The target is the delta subunit of ATP synthase from a Bacteroidota bacterium, or possibly one domain of it.

Target sequence: MNESKISVRYAKAIFAYALEKNILEDVKKDFSLIFDVCQKEKDFNTLLESPIVKTSKKQKVVQLIFKEKISSGTLSFLMLVFSNKREIFLSNIARNFLKIYREHKGIKKIFFTSSCEISNDLRQNIQKVIQKEFSDKFEITEQVDENLIGGFVLRIDDHQYDASVLNKLDKIKKELKSLSLEKK

The site is mostly helical, with hydrophobic side chains lying among acidic and basic ones. The binder is a 122-residue nanobody, numbered sequentially rather than by an antibody scheme.

Starting nanobody: QVQLQESGGGLVQPGGSLRLSCSASGSDGKIIVMGWYRQALGKQRELVANIFYFGYAFYIDSVKGRFTISRDNAKNMVYLQMNSLKPEDTAVYFCNAILFIGPFSPEFYEYWGQGTQVTVSS

Predicted structure:
Amino acid sequence: MNESKISVRYAKAIFAYALEKNILEDVKKDFSLIFDVCQKEKDFNTLLESPIVKTSKKQKVVQLIFKEKISSGTLSFLMLVFSNKREIFLSNIARNFLKIYREHKGIKKIFFTSSCEISNDLRQNIQKVIQKEFSDKFEITEQVDENLIGGFVLRIDDHQYDASVLNKLDKIKKELKSLSLEKK
Amino acid sequence: QVQLQESGGGLVQPGGSLRLSCSASGSDGKIIVMGWYRQALGKQRELVANIFYFGYAFYIDSVKGRFTISRDNAKNMVYLQMNSLKPEDTAVYFCNAILFIGPFSPEFYEYWGQGTQVTVSS
């Protein structure tokens, strides 16, 4: 397995864990610090790359440097990386985590399903309503399901979202439904 | 072999300010992290703030916005500017340093100062 695949696999694993435990922002802050240390402290990289320093000693040093500064979940993940002899990828793991984080926060996919194709005017109103509740850029995927009995279905991508995102989605759904009723 | 000497503690009224200093001497390597812990009477020692050699500073939530940590790498000095002091900031403040010695056989060592008393009382 090449270096990029290993680093991506570890980054995805900790990202999924952070989402599941609802600690994404804490873990993101932790990996920002870890990445900065990897990039800016040459002596830390000397430790990581050393073939003569035992894994247990590398782990003790990481605990010394990062204890009380990062969450226990992130620290446990670091211990696992060392146990698996993957510490030379730590900088790349952190880089990939932060990339996945930015993609998760930057673009949200929204599926709009209707029984028939919608007019350009209605499409623009739908985009305006969605943009009102979200400052982020969205990708709206329009779908037609002729089996749909009236109305529409609005769905965000399969990824888990915090309560704030779900509340904004509910507000958008209510406003779109009201808009459709008002345009009779 | 590294010796940490704190200074700047004292008695101050609530809302007042103090500036702590810590000098490190006898270093055979690079001090990658310097900072401050505190221990109130009857409590465990807790991190207050620390700062990496490259300038990243960390603060616990209770002191954010009130305390500022800085370091002078050329002099191996760390400073803690404490503003808007509260009675709960009363503690012995300990300087802490993490030393790297390498590169042939990398070693990390933790050192502590003797502590300086900070008392916030009217």

All structures and binding changes here come from computational prediction, not measurement. Each variant is built on and compared with the current lead, initially the starting nanobody. Every edit is in the binder.

## Variant 1

F52K+F108W ranks far lower than the start. In the starting design, CDR2's F52 lies against target L33, V37, I65 and K69, while CDR3's F108 rests on target L47, V61 and I65. The variant cannot be placed reliably on the target. A charge in the first mostly greasy patch or extra bulk in the second could be responsible.

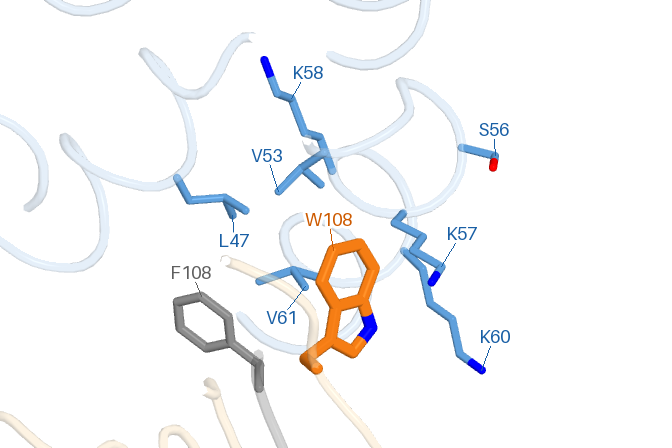
F108W near target L47, V53, K57 and V61, with the old side chain gray, the new one orange and target residues blue. Throughout, dashed lines are the polar contacts of just the one model drawn; the text goes by what most predictions agree on, which may be fewer bonds.

## Variant 2

The calculation disfavors P103G+F104G. These CDR3 residues only graze target T46 and I52, respectively. G103 makes no lasting contact, and G104 brushes target S50 and I52. So little contact changes that the cause may lie in the loop itself, which glycines would make more flexible.

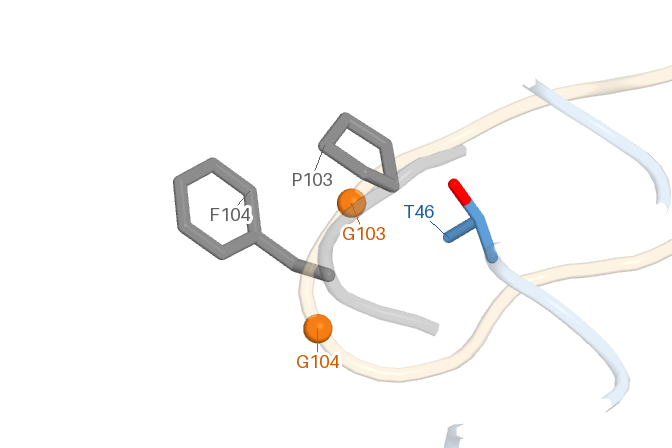
P103G and F104G with target T46.

## Variant 3

F104H underperforms in silico. Histidine skims target I52 just as phenylalanine does, so the contacts do not explain the drop.

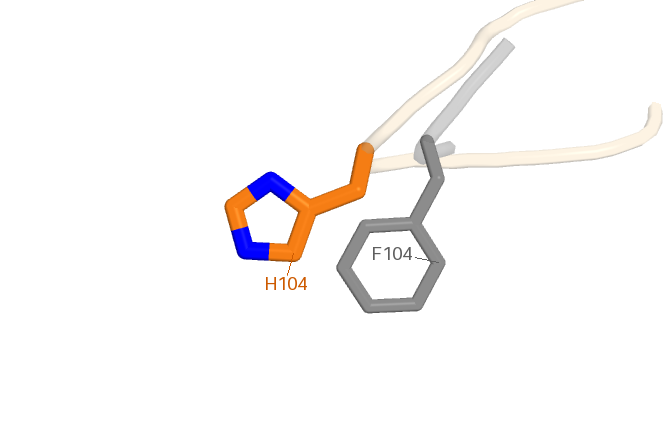
F104H, with no target residue close enough to be drawn.

## Variant 4

K30V+E110R is expected to hurt binding badly. CDR1's K30 forms salt bridges with target E41 and D43, and CDR3's E110 lies against target L64. No trustworthy pose emerges for the variant. Valine cannot pair with acids, and arginine reverses a charge facing a lysine-rich helix, but the two effects cannot be separated.

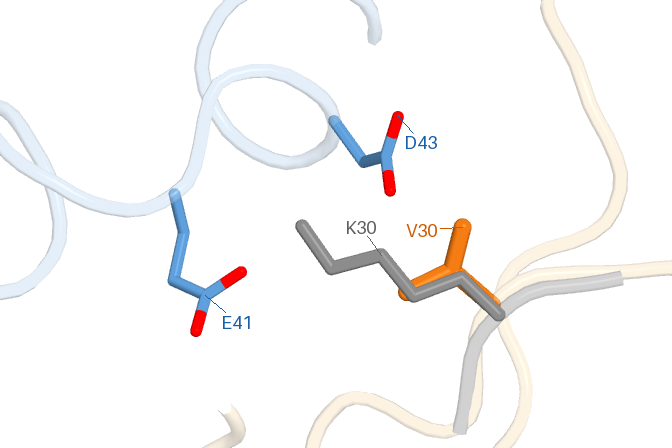
K30V beside target E41 and D43, with the variant laid onto the earlier design's pose.

## Variant 5

F108L ranks much lower. Phenylalanine reaches target L47, V61 and I65, whereas leucine meets target V61 and L64. Binder K30 also loses its salt bridge to target D43, and new contacts from the CDR3 prolines do not compensate. Since leucine is also hydrophobic, the patch probably needs the ring's size and shape.

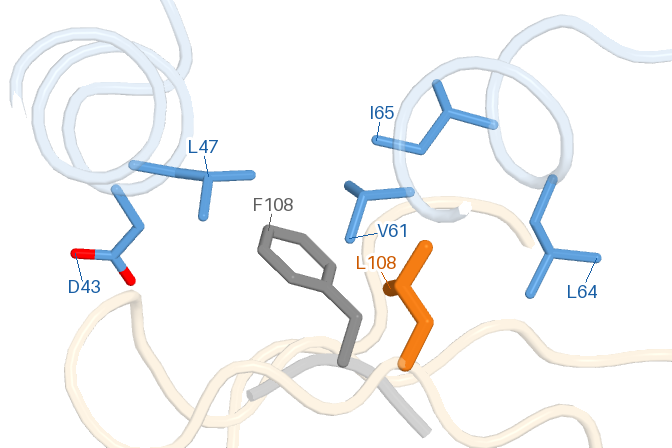
F108L among target D43, L47, V61, L64 and I65.

## Variant 6

E107K is disfavored by the calculation. CDR3's E107 makes a salt bridge with target K57, while the replacement lysine finds no stable partner. Exchanging an attractive pair for like charges is the likely cost.

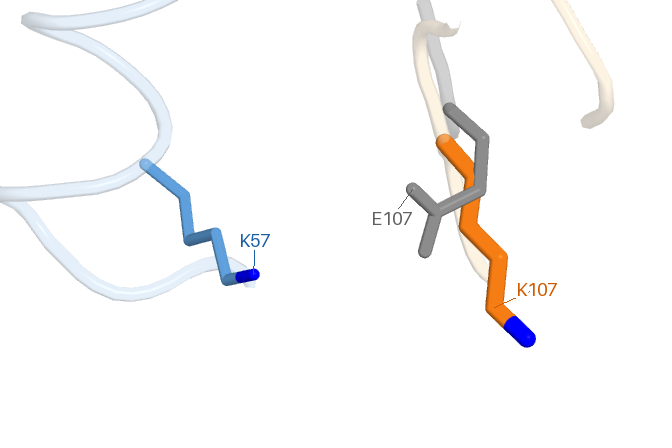
E107K and target K57.

## Variant 7

I98A+P106L ranks below the current lead. In CDR3, I98 contacts target L64, which alanine does not hold. P106 sits on target T46 and V53, while leucine only brushes target S50, V53 and K57. Binder F100 gains hydrophobic neighbors, but K30 loses its bridge to target D43 and F54 its backbone hydrogen bond to target E41. Either edit could cause this wider disturbance.

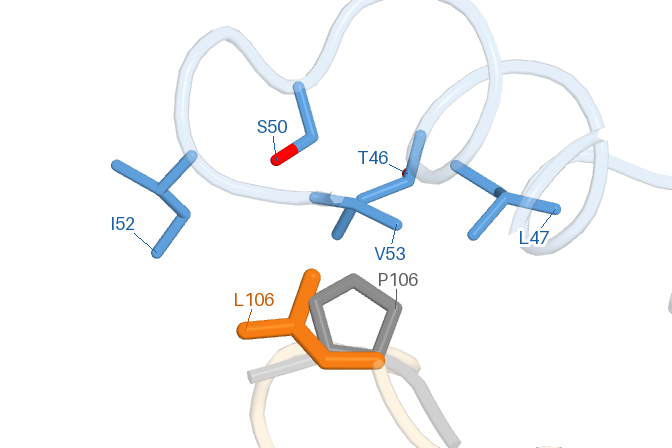
P106L near target T46, L47, S50, I52 and V53.

## Variant 8

P103R+E107L underperforms by a wide margin. R103 gives up proline's slight touch on target T46, and L107 merely grazes target K57 where glutamate formed a salt bridge. This fits a need for an acid at 107, although losing the proline may contribute.

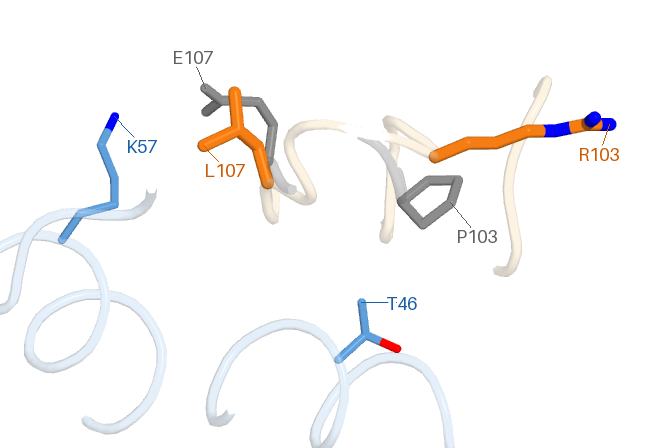
P103R and E107L with target T46 and K57.

## Variant 9

The calculation strongly disfavors Y53N+F100Q. CDR2's Y53 has a backbone hydrogen bond with target E41, and CDR3's F100 covers target D43 and T46. With both rings replaced by polar amides, the predicted pose is too uncertain to show which edit matters.

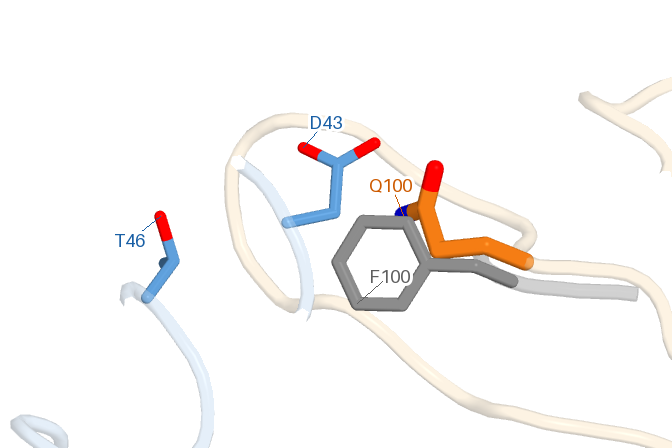
F100Q beside target D43 and T46.

## Variant 10

K30R+F100M ranks higher and becomes the current lead. Arginine keeps the salt bridge to target D43 but not to E41. Methionine only skims target D43, where phenylalanine covered both D43 and T46. CDR2 also resettles: F52 gains target E41 and releases K69, while F54 moves from target D36 and V37 toward K42. Arginine's broad charged group or methionine's flexibility may permit a better fit, but neither edit is tested alone.

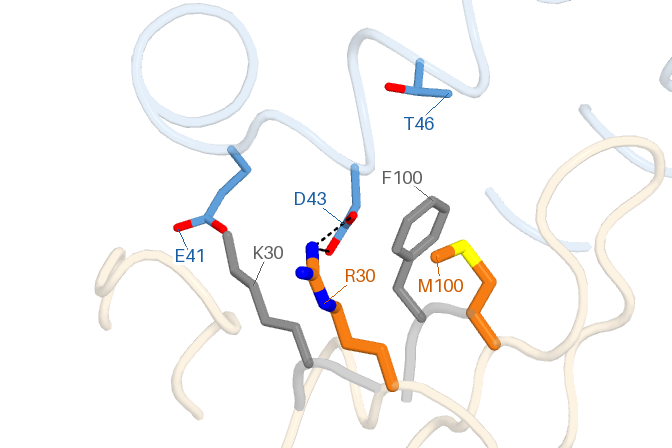
K30R and F100M with target E41, D43 and T46.

## Variant 11

R30S+S105K is expected to hurt substantially. Serine offers target D43 only a hydrogen bond in place of arginine's salt bridge. In CDR3, S105 grazes target I52 and K57, but lysine reaches only I52, and neighboring P106 loses a backbone hydrogen bond to target K57. Both the missing charge pair and a positive charge near that target lysine are plausible causes.

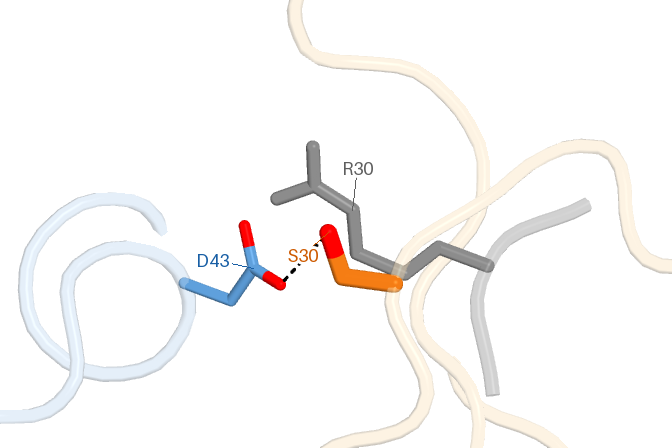
R30S and target D43.

## Variant 12

G55F ranks lower. This CDR2 position makes a backbone hydrogen bond with target E41 before and after the edit, so the contacts offer no explanation. A large ring may simply be awkward in this part of the loop.

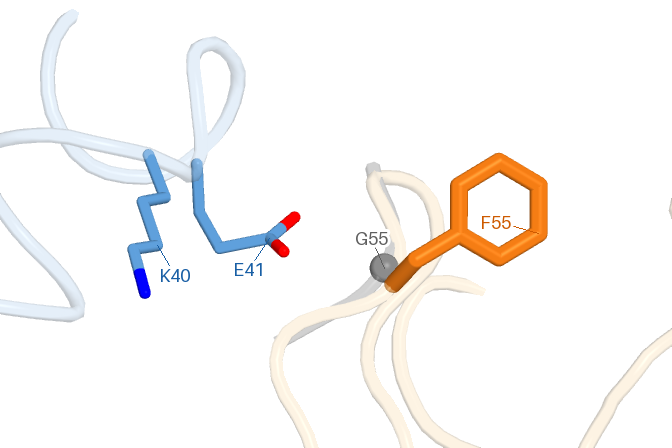
G55F near target K40 and E41.

## Variant 13

F54W+F108V falls far below the current lead in the ranking, and the pose shifts. F54 lies against target E41 and K42, with a backbone hydrogen bond to E41. Tryptophan trades these for contact with target D36, V37 and K40. Valine at 108 keeps target V61 but loses L47. That echoes F108L, though the bulkier residue at 54 may share the blame.

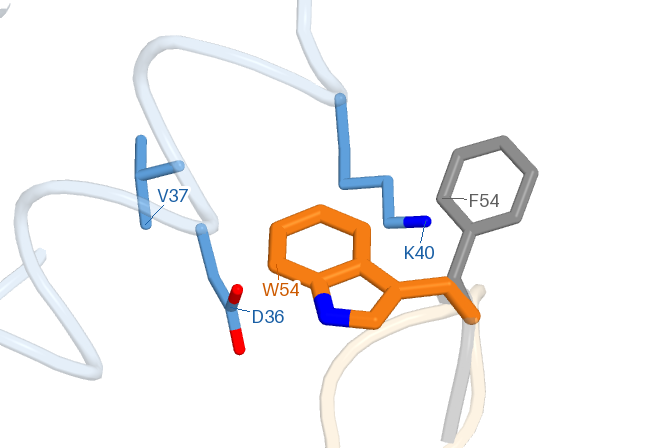
F54W by target D36, V37 and K40, with the old binder laid onto the new pose.

## Variant 14

Y56T+E107D outperforms the current lead in silico and replaces it. CDR2's Y56 spreads across target L33, D36, V37 and E41. Threonine touches only V37 and E41, keeping the backbone hydrogen bond to E41 and adding a side-chain one. The shorter acid D107 preserves the salt bridge with target K57.

Binder V33 and N50 now engage target I65, and F52 reaches target F44, although P106 loses its hold on target V53 and K57. A smaller residue at 56 may let the nanobody sit closer, but the gain belongs to the pair.

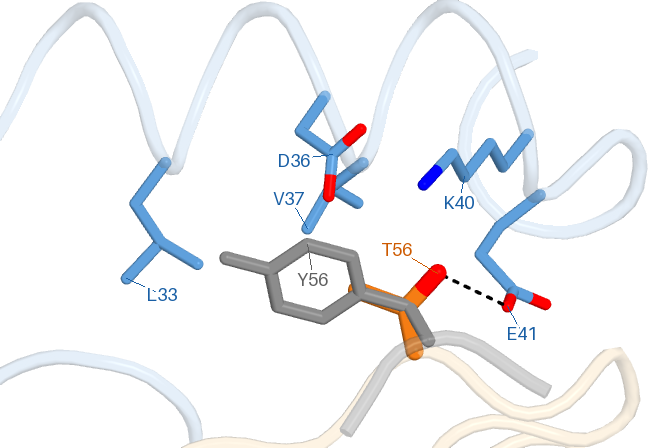
Y56T with target L33, D36, V37, K40 and E41.

## Variant 15

F54Q ranks about level with the current lead and is not kept. Glutamine retains the backbone hydrogen bond to target E41 and replaces the ring's packing with a hydrogen bond to the backbone of target K42. Polar and nonpolar contacts seem to trade evenly here.

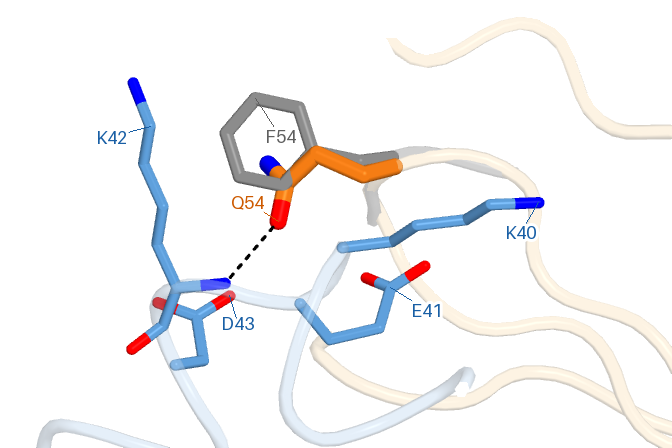
F54Q beside target K40, E41, K42 and D43.

## Variant 16

T56M is strongly disfavored. Methionine touches target D36 and E41 and keeps the backbone hydrogen bond, but lacks threonine's hydroxyl for the side-chain bond to E41. The recently gained contacts of binder V33, N50 and F52 with target I65 and F44 also disappear. This single edit suggests that a small hydrogen-bonding residue at 56 supports the surrounding interface.

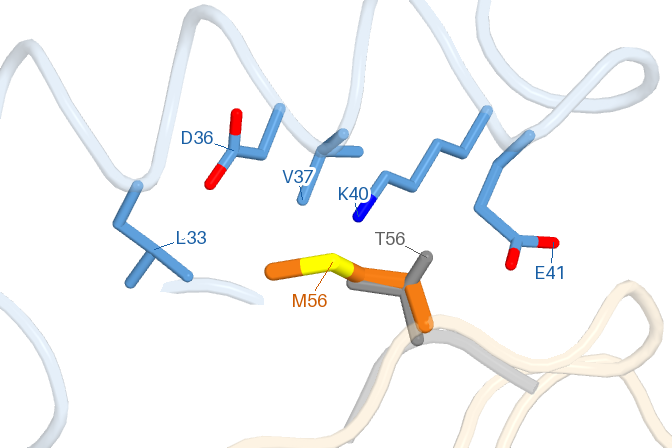
T56M with target L33, D36, V37, K40 and E41.

## Variant 17

I32M is expected to help, and the variant becomes the current lead. CDR1's I32 contacts target D43, and methionine keeps that contact while also reaching target F44. Binder F108 gains target T46 as well. The longer, unbranched side chain probably fits against the target's aromatic ring more easily.

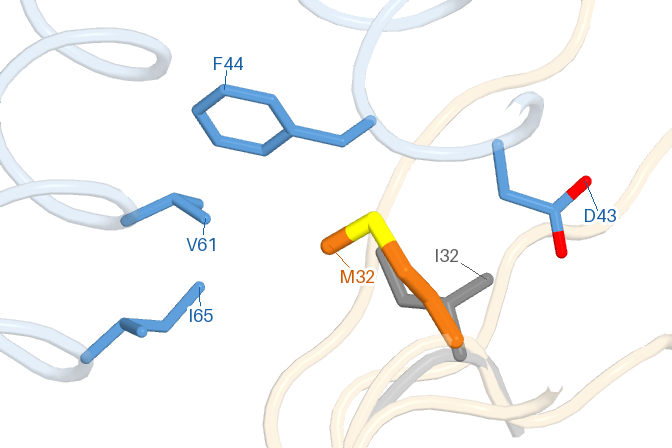
I32M among target D43, F44, V61 and I65.

## Variant 18

G55A leaves the ranking essentially unchanged, so glycine stays. The backbone hydrogen bond to target E41 persists. Together with G55F, this suggests that the position accepts a methyl group more readily than a ring.

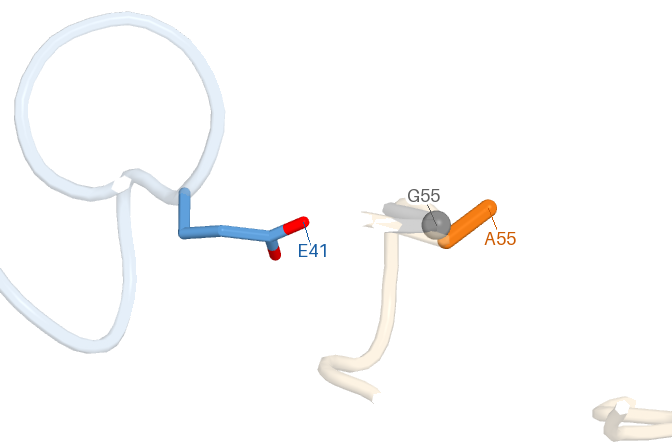
G55A and target E41.

## The final design

The best design overall is variant 17, carrying K30R+I32M+Y56T+F100M+E107D. It ranks far higher than the start, and its interface is predicted with confidence.

Final nanobody: QVQLQESGGGLVQPGGSLRLSCSASGSDGRIMVMGWYRQALGKQRELVANIFYFGTAFYIDSVKGRFTISRDNAKNMVYLQMNSLKPEDTAVYFCNAILMIGPFSPDFYEYWGQGTQVTVSS

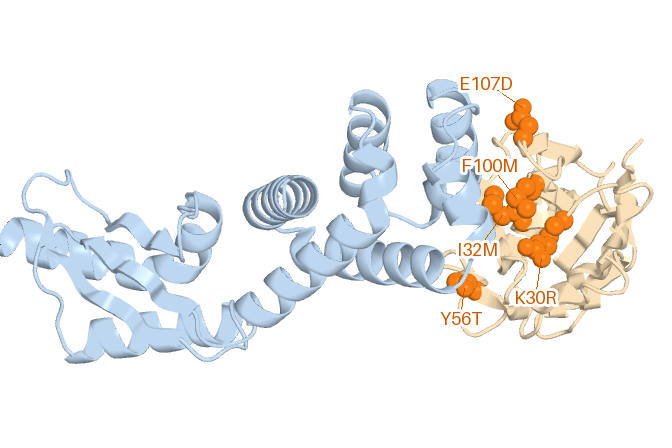
The final complex, with the target pale blue, the binder pale orange and side chains that differ from the start as orange spheres.

## What this target wants

The predictions favor a hydrophobic center flanked by matched charges. Binder M32, F52, I98 and F108 together cover target F44, L47, V61, L64 and I65. Methionine is favored over isoleucine at 32, and phenylalanine over leucine at 108. Residues 52 and 98 were changed only in pairs, so the case for keeping them is less direct. In the final model, binder F58 and framework residues such as Y37 and D61 extend the interface along target L64 to K69.

At the edges, the calculation favors a positive residue at binder position 30 facing target D43, and an acid at 107 facing target K57. Target E41 is held by the binder's backbone at 54 to 56, ideally with a small residue at 55 and threonine at 56. Position 54 accepts phenylalanine or glutamine, and methionine is tolerated at 100 alongside R30.

The predictions argue against removing or reversing those charges, shrinking F108, and putting large side chains at 55 or 56. They also favor leaving P103 and F104 alone, since even residues that hardly meet the target can matter to predicted binding.